Researcher: A phenylalanine projects from a helix at this site, with tyrosines and basic residues nearby. The target is an Rhs family protein from Gammaproteobacteria, with this sequence: MVSGANGGSRALQVLPEFTNGRKAFEHYAKHSKGVVLGKKGNVKAKPGGADVPEFASYDAYVGAASSFWSPSARKGILEGTRADGSILRFEPSTGYFGVMRNGKISTFFRPDGDGLKYFKDQL

The starting design, our first baseline, is this 68-residue minibinder: MEIITLNALVYTPKGKKILRRKDLEVVEKKNGYYIAKDKDGNEYEVMPLNDSEDPIYVALPVKPVIVQ

The predicted pose of the binder on its target:
Amino acid sequence: MVSGANGGSRALQVLPEFTNGRKAFEHYAKHSKGVVLGKKGNVKAKPGGADVPEFASYDAYVGAASSFWSPSARKGILEGTRADGSILRFEPSTGYFGVMRNGKISTFFRPDGDGLKYFKDQL
Amino acid sequence: MEIITLNALVYTPKGKKILRRKDLEVVEKKNGYYIAKDKDGNEYEVMPLNDSEDPIYVALPVKPVIVQ
């Protein structure tokens, strides 16, 4: 087993990343810190607060979001594909939900309430 | 010693705070963002929000938000 925090821990396959650093930071702020960032620096509280506060740093959040798409899929992960080619994953054991589009991560978080229903509704 | 002058919001453990022209000392440069500290020793993850020569920065506290 190899720690996922190490930059050299990416195996032979390339794990997806967010489209760019700003989008990654915006999603990190929203889901890990409960802060919604606007384009001009406006900031507001996310309703309900952070949904994945366990990822306490930017690197931890983006690493988790990336590892969520590991080819060695964890048991029980559900996957579906939208007509536009977006790929959705949901892990019932953690409640984690992620979307990948055009090979880039669109989002990664824990939906409030019934995560399975949320996943099915997003298809 | 590298200083980042904030032109945007600093989010503190007790909530969001709007600060203009706050200087933070860069402690570490990461890939695409900084770890920086204020004069009181509080640490933040800092990222530019645009590609301008004088970017709007957002600083998020490193310490977790206090849950009441």

How do they meet?

Modeller: All structures and binding outcomes here are computed, not measured. The binder's Met47 and Leu60 lie against that phenylalanine, target Phe25, while binder Glu45 hydrogen-bonds to target Tyr28. Other binder side chains cover the target's strand residues Val35, Leu37 and Val43.

Researcher: Is the candidate with binder substitutions Lys16→Trp/Leu60→Val predicted to bind better?

Modeller: No, it is predicted to be far worse. In the baseline, Lys16 rests against target Ala45, and Leu60 against target Phe25 and Ala29. The candidate cannot be placed reliably. Valine may lack reach or tryptophan may crowd its neighbours, but their effects cannot be separated.

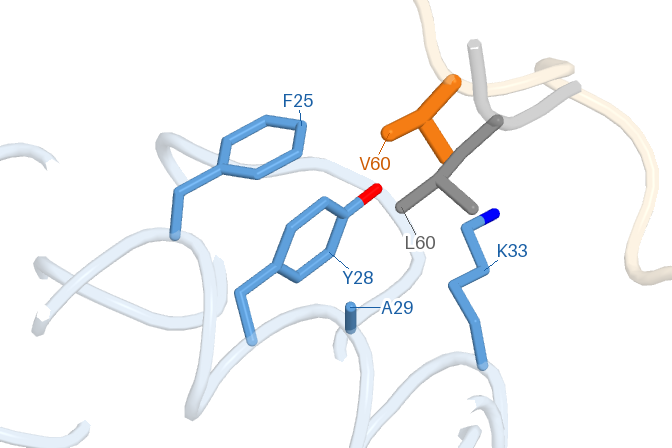
Binder Leu60→Val, with the old side chain gray, the new one orange, and target Phe25, Tyr28, Ala29 and Lys33 blue. The close-ups each come from a single predicted structure, whose polar contacts are dashed; some don't hold up in repeat predictions, and the text doesn't count them.

Researcher: Does Glu45→Gly/Ile56→Phe retain, exceed or fall short of the baseline's binding?

Modeller: It falls far short in the prediction, with no dependable binding arrangement. Glu45, on the binder's fourth strand, hydrogen-bonds to target Tyr28 and the backbone of Tyr58, whereas loop residue Ile56 only grazes target Lys40 and Gly41. Glycine cannot supply those side-chain bonds, a plausible cost, though phenylalanine may contribute.

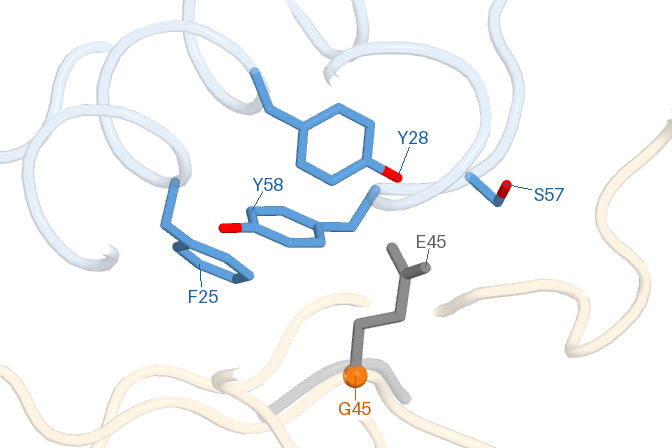
Binder Glu45→Gly, overlaid on the baseline pose, beside target Tyr28, Ser57 and Tyr58.

Researcher: How is binding affected by Tyr11→Asp/Glu45→Gln?

Modeller: Very negatively, according to the prediction, and the binder's placement becomes uncertain. Tyr11, on the first strand, covers target Val35 and Val43, a greasy surface that should suit aspartate poorly. Glutamine also removes the charge from the group bonding to target Tyr28. Either could matter.

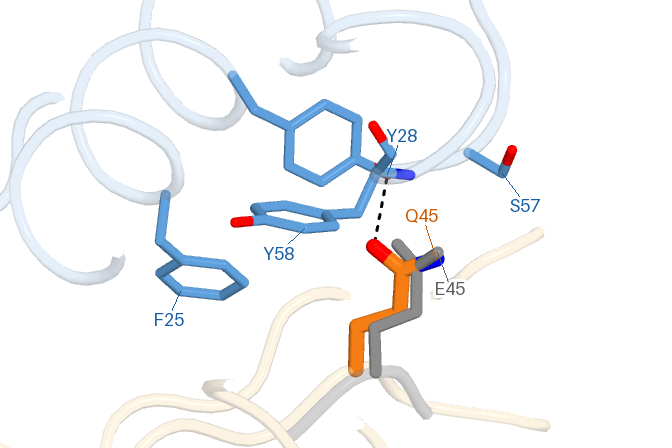
Binder Glu45→Gln near target Phe25, Tyr28 and Tyr58.

Researcher: Is Leu60→Ile alone affinity-enhancing, affinity-reducing or neutral?

Modeller: It is predicted to reduce affinity. Leucine on the fifth strand fits against target Phe25 and Ala29, but its isomer yields no trustworthy complex. Both are hydrophobic, so shape probably matters: isoleucine branches closer to the backbone.

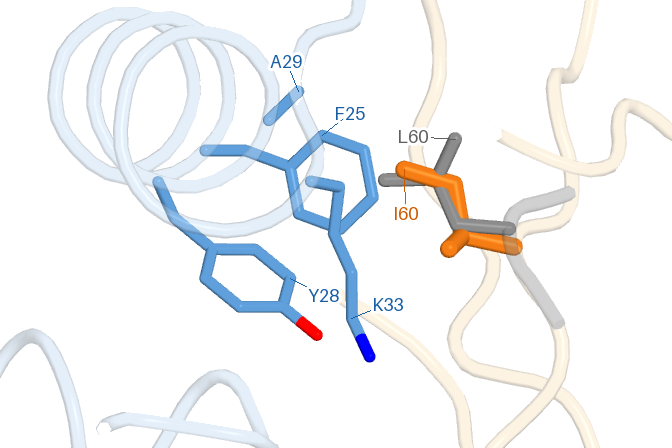
Binder Leu60→Ile beside target Phe25, Tyr28 and Ala29.

Researcher: Is Glu45→Asp worth synthesizing for tighter binding?

Modeller: Likely yes: it is predicted to bind better and becomes the baseline. Aspartate keeps the hydrogen bonds to target Tyr28 and the backbone of Tyr58, while its packing shifts from target Ser57 and Tyr58 towards Phe25. Binder Leu60 also gains contact with target Lys33. The shorter acid may allow a closer fit.

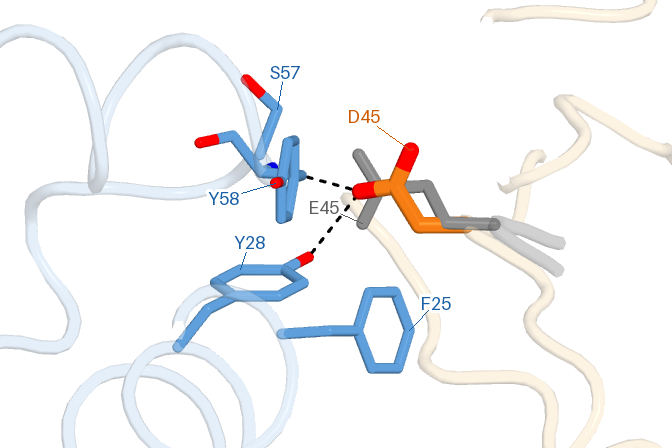
Binder Glu45→Asp among target Phe25, Tyr28, Ser57 and Tyr58.

Researcher: Is complex formation favoured or disfavoured by Pro13→Tyr/Met47→Phe?

Modeller: Neither, as modelled, so the baseline stays. Pro13 has no lasting partner, and tyrosine in that loop merely brushes target Lys33. On the fourth strand, Phe47 keeps methionine's contacts with target Arg22 and Phe25 and adds Gly21, but binder Asp45 loses its contact with target Phe25. These changes may offset each other.

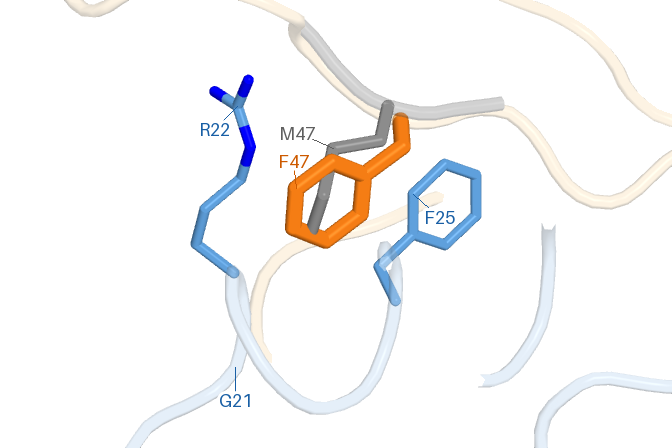
Binder Met47→Phe beside target Gly21, Arg22 and Phe25.

Researcher: Would Leu60→Tyr make the better binder?

Modeller: No, predicted binding is far worse. Leu60 now nestles among target Phe25, Tyr28, Ala29, Lys33 and Val35, and no convincing complex emerges with tyrosine. That hollow probably cannot accommodate a long ring with a polar tip.

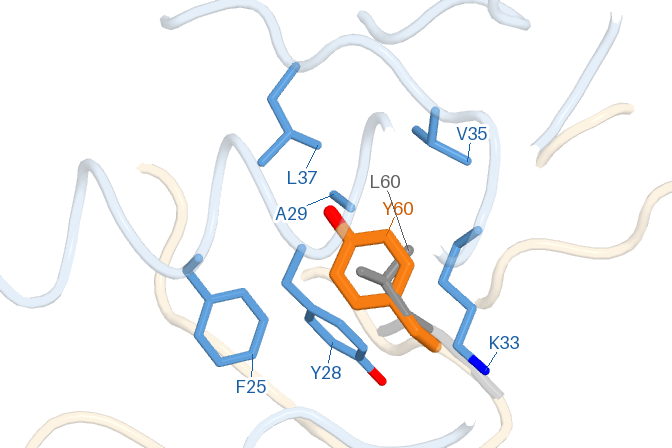
Binder Leu60→Tyr among target Phe25, Tyr28, Ala29, Lys33 and Val35.

Researcher: Does Lys30→Tyr/Leu49→Phe match the baseline, exceed it or fall short?

Modeller: Its computed binding falls short. Both positions lie in binder loops. Tyr30 loses lysine's marginal contact with target Asp59. Phe49 keeps leucine's backbone hydrogen bond to target Arg22 and its contacts with Leu37 and Gly41, adding Gly38, while binder Asp45 loses touch with target Phe25. Neither substitution can be singled out.

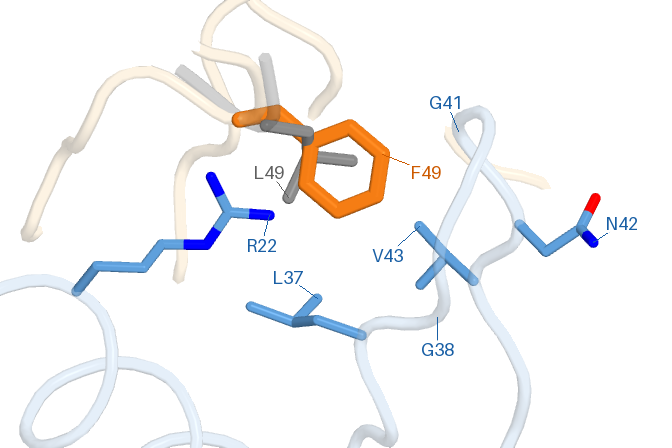
Binder Leu49→Phe near target Arg22, Leu37, Gly38 and Gly41.

Researcher: What does Leu49→Gln/Ile56→Ser do to binding?

Modeller: Little, by prediction. Gln49 trades contact with target Leu37 for a hydrogen bond to the Gly41 backbone, and Ser56 gives up isoleucine's faint contacts. Target Arg22 gains a bond to binder Pro48's backbone and a salt bridge with binder Asp51. Such polar gains may only repay the cost of displacing water.

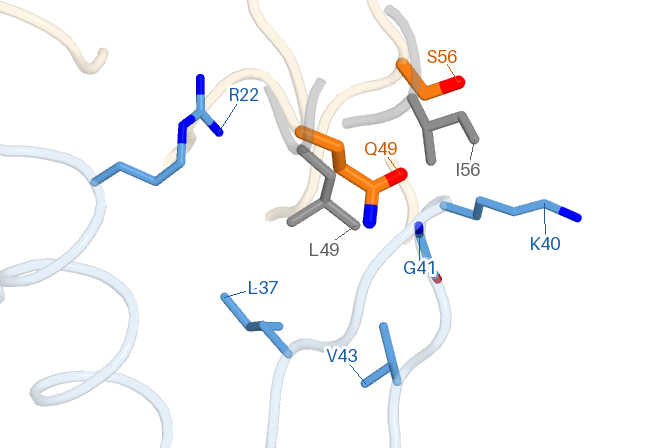
Binder Leu49→Gln/Ile56→Ser near target Arg22, Leu37, Lys40 and Gly41.

Researcher: How would you categorise Leu49→Glu/Ile56→Tyr?

Modeller: As affinity-neutral in the prediction. Glu49 leaves target Leu37 to lie against Lys40 and hydrogen-bond to the target backbone at Lys40 and Gly41, keeping its own backbone bond to Arg22. Tyr56 finds no consistent partner, while binder Met47 picks up target Gly21.

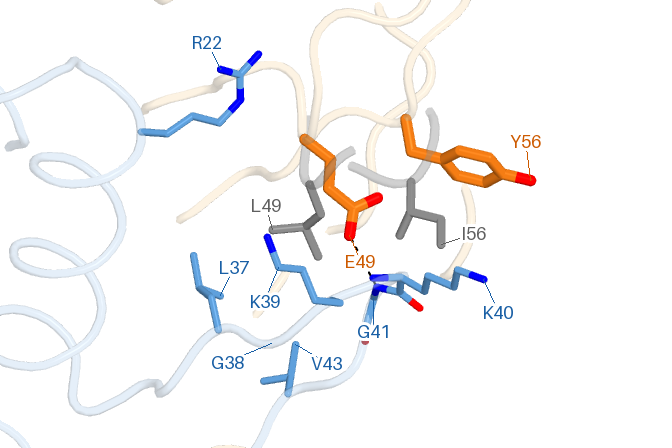
Binder Leu49→Glu/Ile56→Tyr beside target Arg22, Leu37, Lys40 and Gly41.

Researcher: Is Leu49→Glu worth making on its own?

Modeller: Probably not, since predicted binding looks unchanged. Glutamate again bonds to the target backbone at Lys40 and Gly41, and rests against Lys39 and Lys40, but the bond to target Arg22 is absent. This loop position seems able to exchange hydrophobic contact for polar contact at little cost.

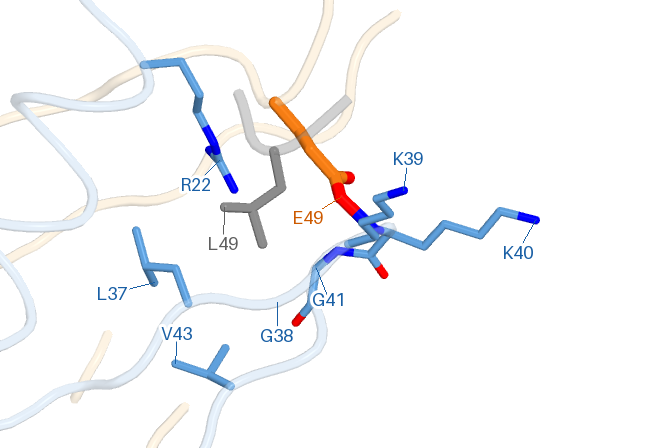
Binder Leu49→Glu near target Arg22, Lys39, Lys40 and Gly41.

Researcher: Does Met47→Phe/Leu49→Met favour complex formation?

Modeller: Formation is expected to be about the same. Phe47 keeps target Phe25 and exchanges Arg22 for Tyr58. Met49 lies against target Arg22, Phe25 and Leu37, giving up Gly41, and binder Asp45 loses its Phe25 contact. Packing appears to be redistributed without net benefit.

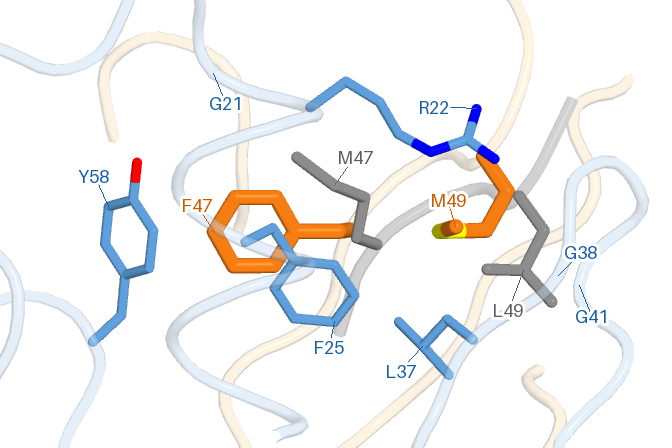
Binder Met47→Phe/Leu49→Met among target Arg22, Phe25, Leu37 and Tyr58.

Researcher: Is Asp45→Ser/Met47→Lys predicted to be the better binder?

Modeller: No, it is predicted to be far worse, with no reliable placement. Serine may fail to reproduce aspartate's bonds to target Tyr28 and Tyr58, while lysine puts a positive charge where methionine meets target Arg22 and Phe25. Either could be responsible.

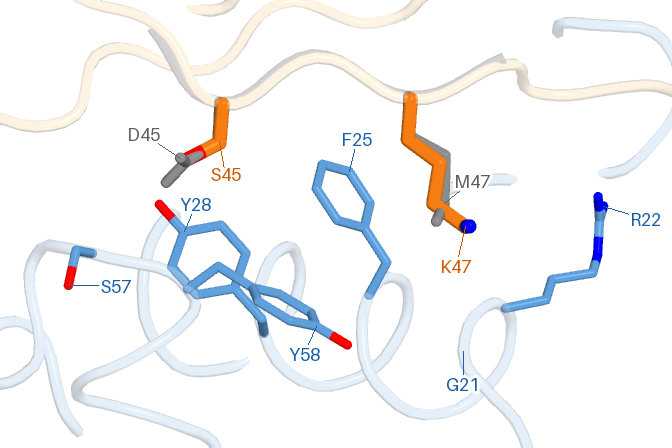
Binder Asp45→Ser/Met47→Lys near target Arg22, Phe25, Tyr28 and Tyr58.

Researcher: Does Leu19→Val/Leu49→Trp retain, exceed or fall short of the baseline's binding?

Modeller: It exceeds it in the prediction, and both substitutions join Asp45 in the baseline. Where Leu49 meets target Leu37 and Gly41, Trp49 spreads across target Arg22, Phe25, Glu26, Leu37 and Lys39, bonding to the Gly38 and Lys39 backbone instead of to Arg22. Val19, on the binder's second strand, withdraws somewhat from target Val43, and binder Met47 loses target Arg22. The broad ring may help, but its effect is not isolated.

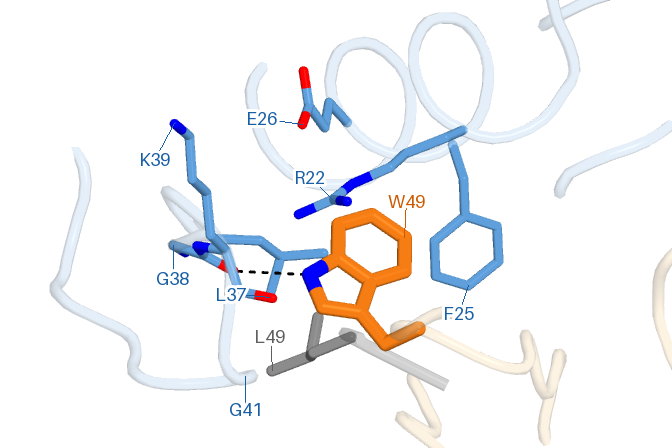
Binder Leu49→Trp among target Arg22, Phe25, Glu26, Leu37 and Lys39.

Researcher: How is binding affected by Tyr33→Arg/Asp45→Lys?

Modeller: It is predicted to suffer greatly, and no credible arrangement remains. The binder's loop residue Tyr33 leans on target Tyr58, whose backbone bonds to binder Asp45. Lysine's side chain cannot accept hydrogen bonds as aspartate does, and arginine removes an aromatic neighbour, so both may disrupt this patch.

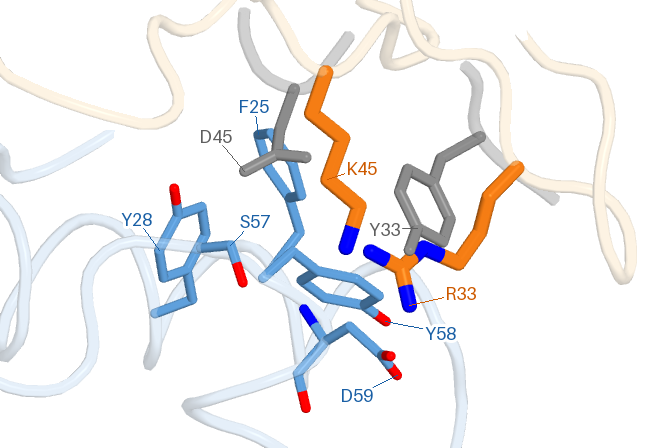
Binder Tyr33→Arg/Asp45→Lys, overlaid on the baseline pose, near target Tyr28, Tyr58 and Asp59.

Researcher: Does Leu60→Gln/Val62→Trp enhance affinity, reduce it or leave it alone?

Modeller: It reduces computed affinity sharply. Gln60 still meets target Phe25 and Lys33 but loses Tyr28, Ala29 and Val35. Trp62 touches target Ser57, giving up valine's contact with Ala56 and backbone bond to Lys33. An amide probably suits the hollow poorly, though tryptophan may share the blame.

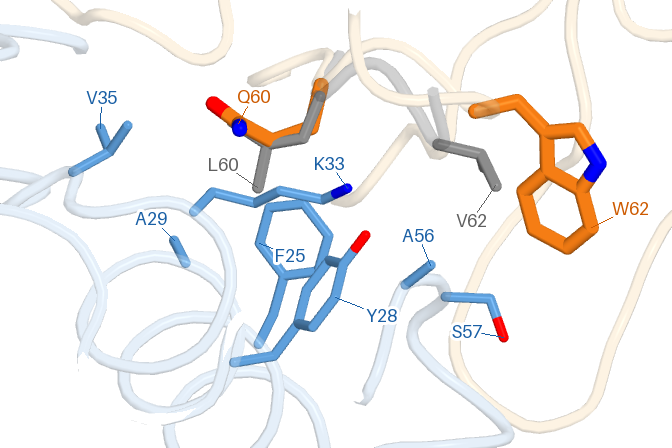
Binder Leu60→Gln/Val62→Trp beside target Phe25, Lys33, Ala56 and Ser57.

Researcher: Is Leu6→Ala/Trp49→Met worth synthesizing?

Modeller: Likely yes: it is predicted to bind far better and becomes the baseline. Met49 gives up most of tryptophan's contacts, keeps target Leu37 and restores the backbone bond to Arg22. Position 6, on the first strand, has no persistent target contact before or after. Elsewhere, binder Asn7 gains a bond to the target's Gly41 backbone, binder Leu9 and Lys17 reach target Val35 and Gly34 respectively, and binder Tyr11 leaves target Val43. The sheet may settle differently, but the contacts at the substituted positions do not explain so large a gain.

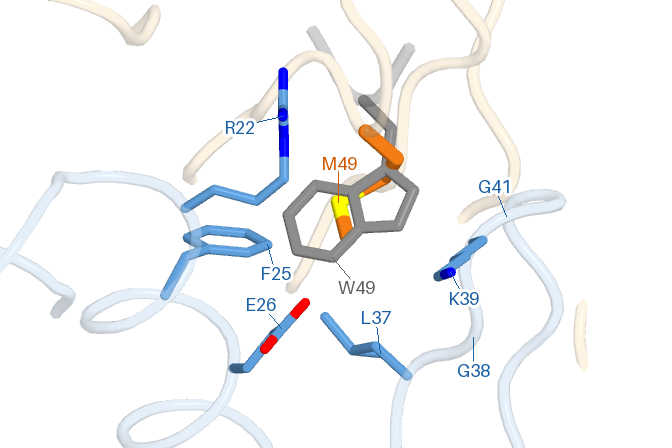
Binder Trp49→Met near target Arg22, Phe25, Leu37 and Lys39.

Researcher: Is the complex favoured or disfavoured by Val19→Met/Met47→Val?

Modeller: Disfavoured, as modelled. Met19 meets target Val43 just as valine does, but Val47 keeps only target Phe25, losing Gly21 and Arg22. Binder Lys17, Asn50 and Val58 also lose contacts with target Ala45, Arg22 and Phe25 respectively. Shorter reach at position 47 is a plausible cause, though not an isolated one.

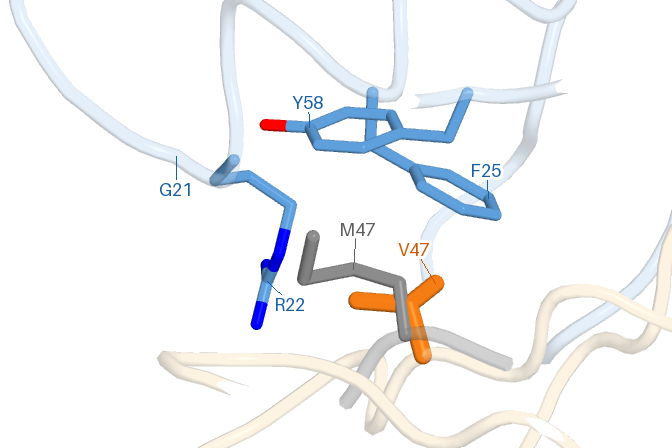
Binder Met47→Val beside target Gly21, Arg22 and Phe25.

Researcher: Which design comes out best overall?

Modeller: The one carrying Leu6→Ala/Leu19→Val/Glu45→Asp/Leu49→Met. It is predicted to bind far better than the start, with a confidently modelled interface. Its sequence is: MEIITANALVYTPKGKKIVRRKDLEVVEKKNGYYIAKDKDGNEYDVMPMNDSEDPIYVALPVKPVIVQ

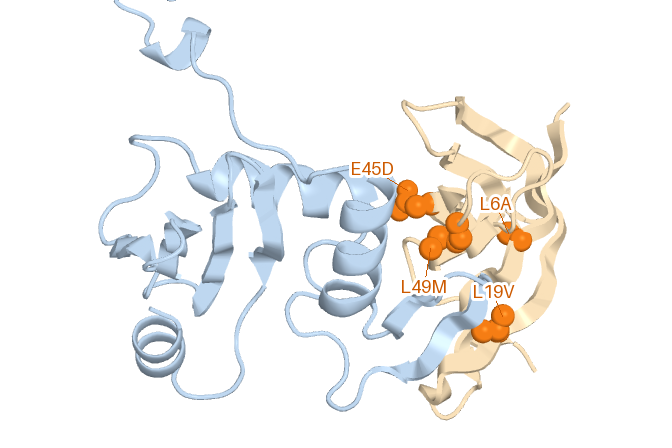
The whole final complex, with the target pale blue, the binder pale orange and side chains differing from the start as orange spheres.

Researcher: What does this target want from a binder?

Modeller: The predictions favour leucine at binder position 60, fitted against target Phe25, Tyr28, Ala29 and Lys33, and an acid at 45, preferably aspartate, bonding to target Tyr28 and the backbone of Tyr58. Position 47 suits a sizeable hydrophobic side chain, methionine or phenylalanine, over target Phe25. Position 49 is more tolerant, with methionine faring best alongside binder Ala6 and Val19. Around these, the binder's backbone at 48 to 50 bonds to target Arg22, and at 61 and 62 to target Lys33, while binder Leu9, Val19 and Val58 cover the target's hydrophobic strands.

The predictions argue against beta-branched, aromatic or polar replacements at 60, losing the acid at 45, and lysine or valine at 47, although most of that evidence comes from paired substitutions. Extra contacts alone do not reliably improve predicted binding.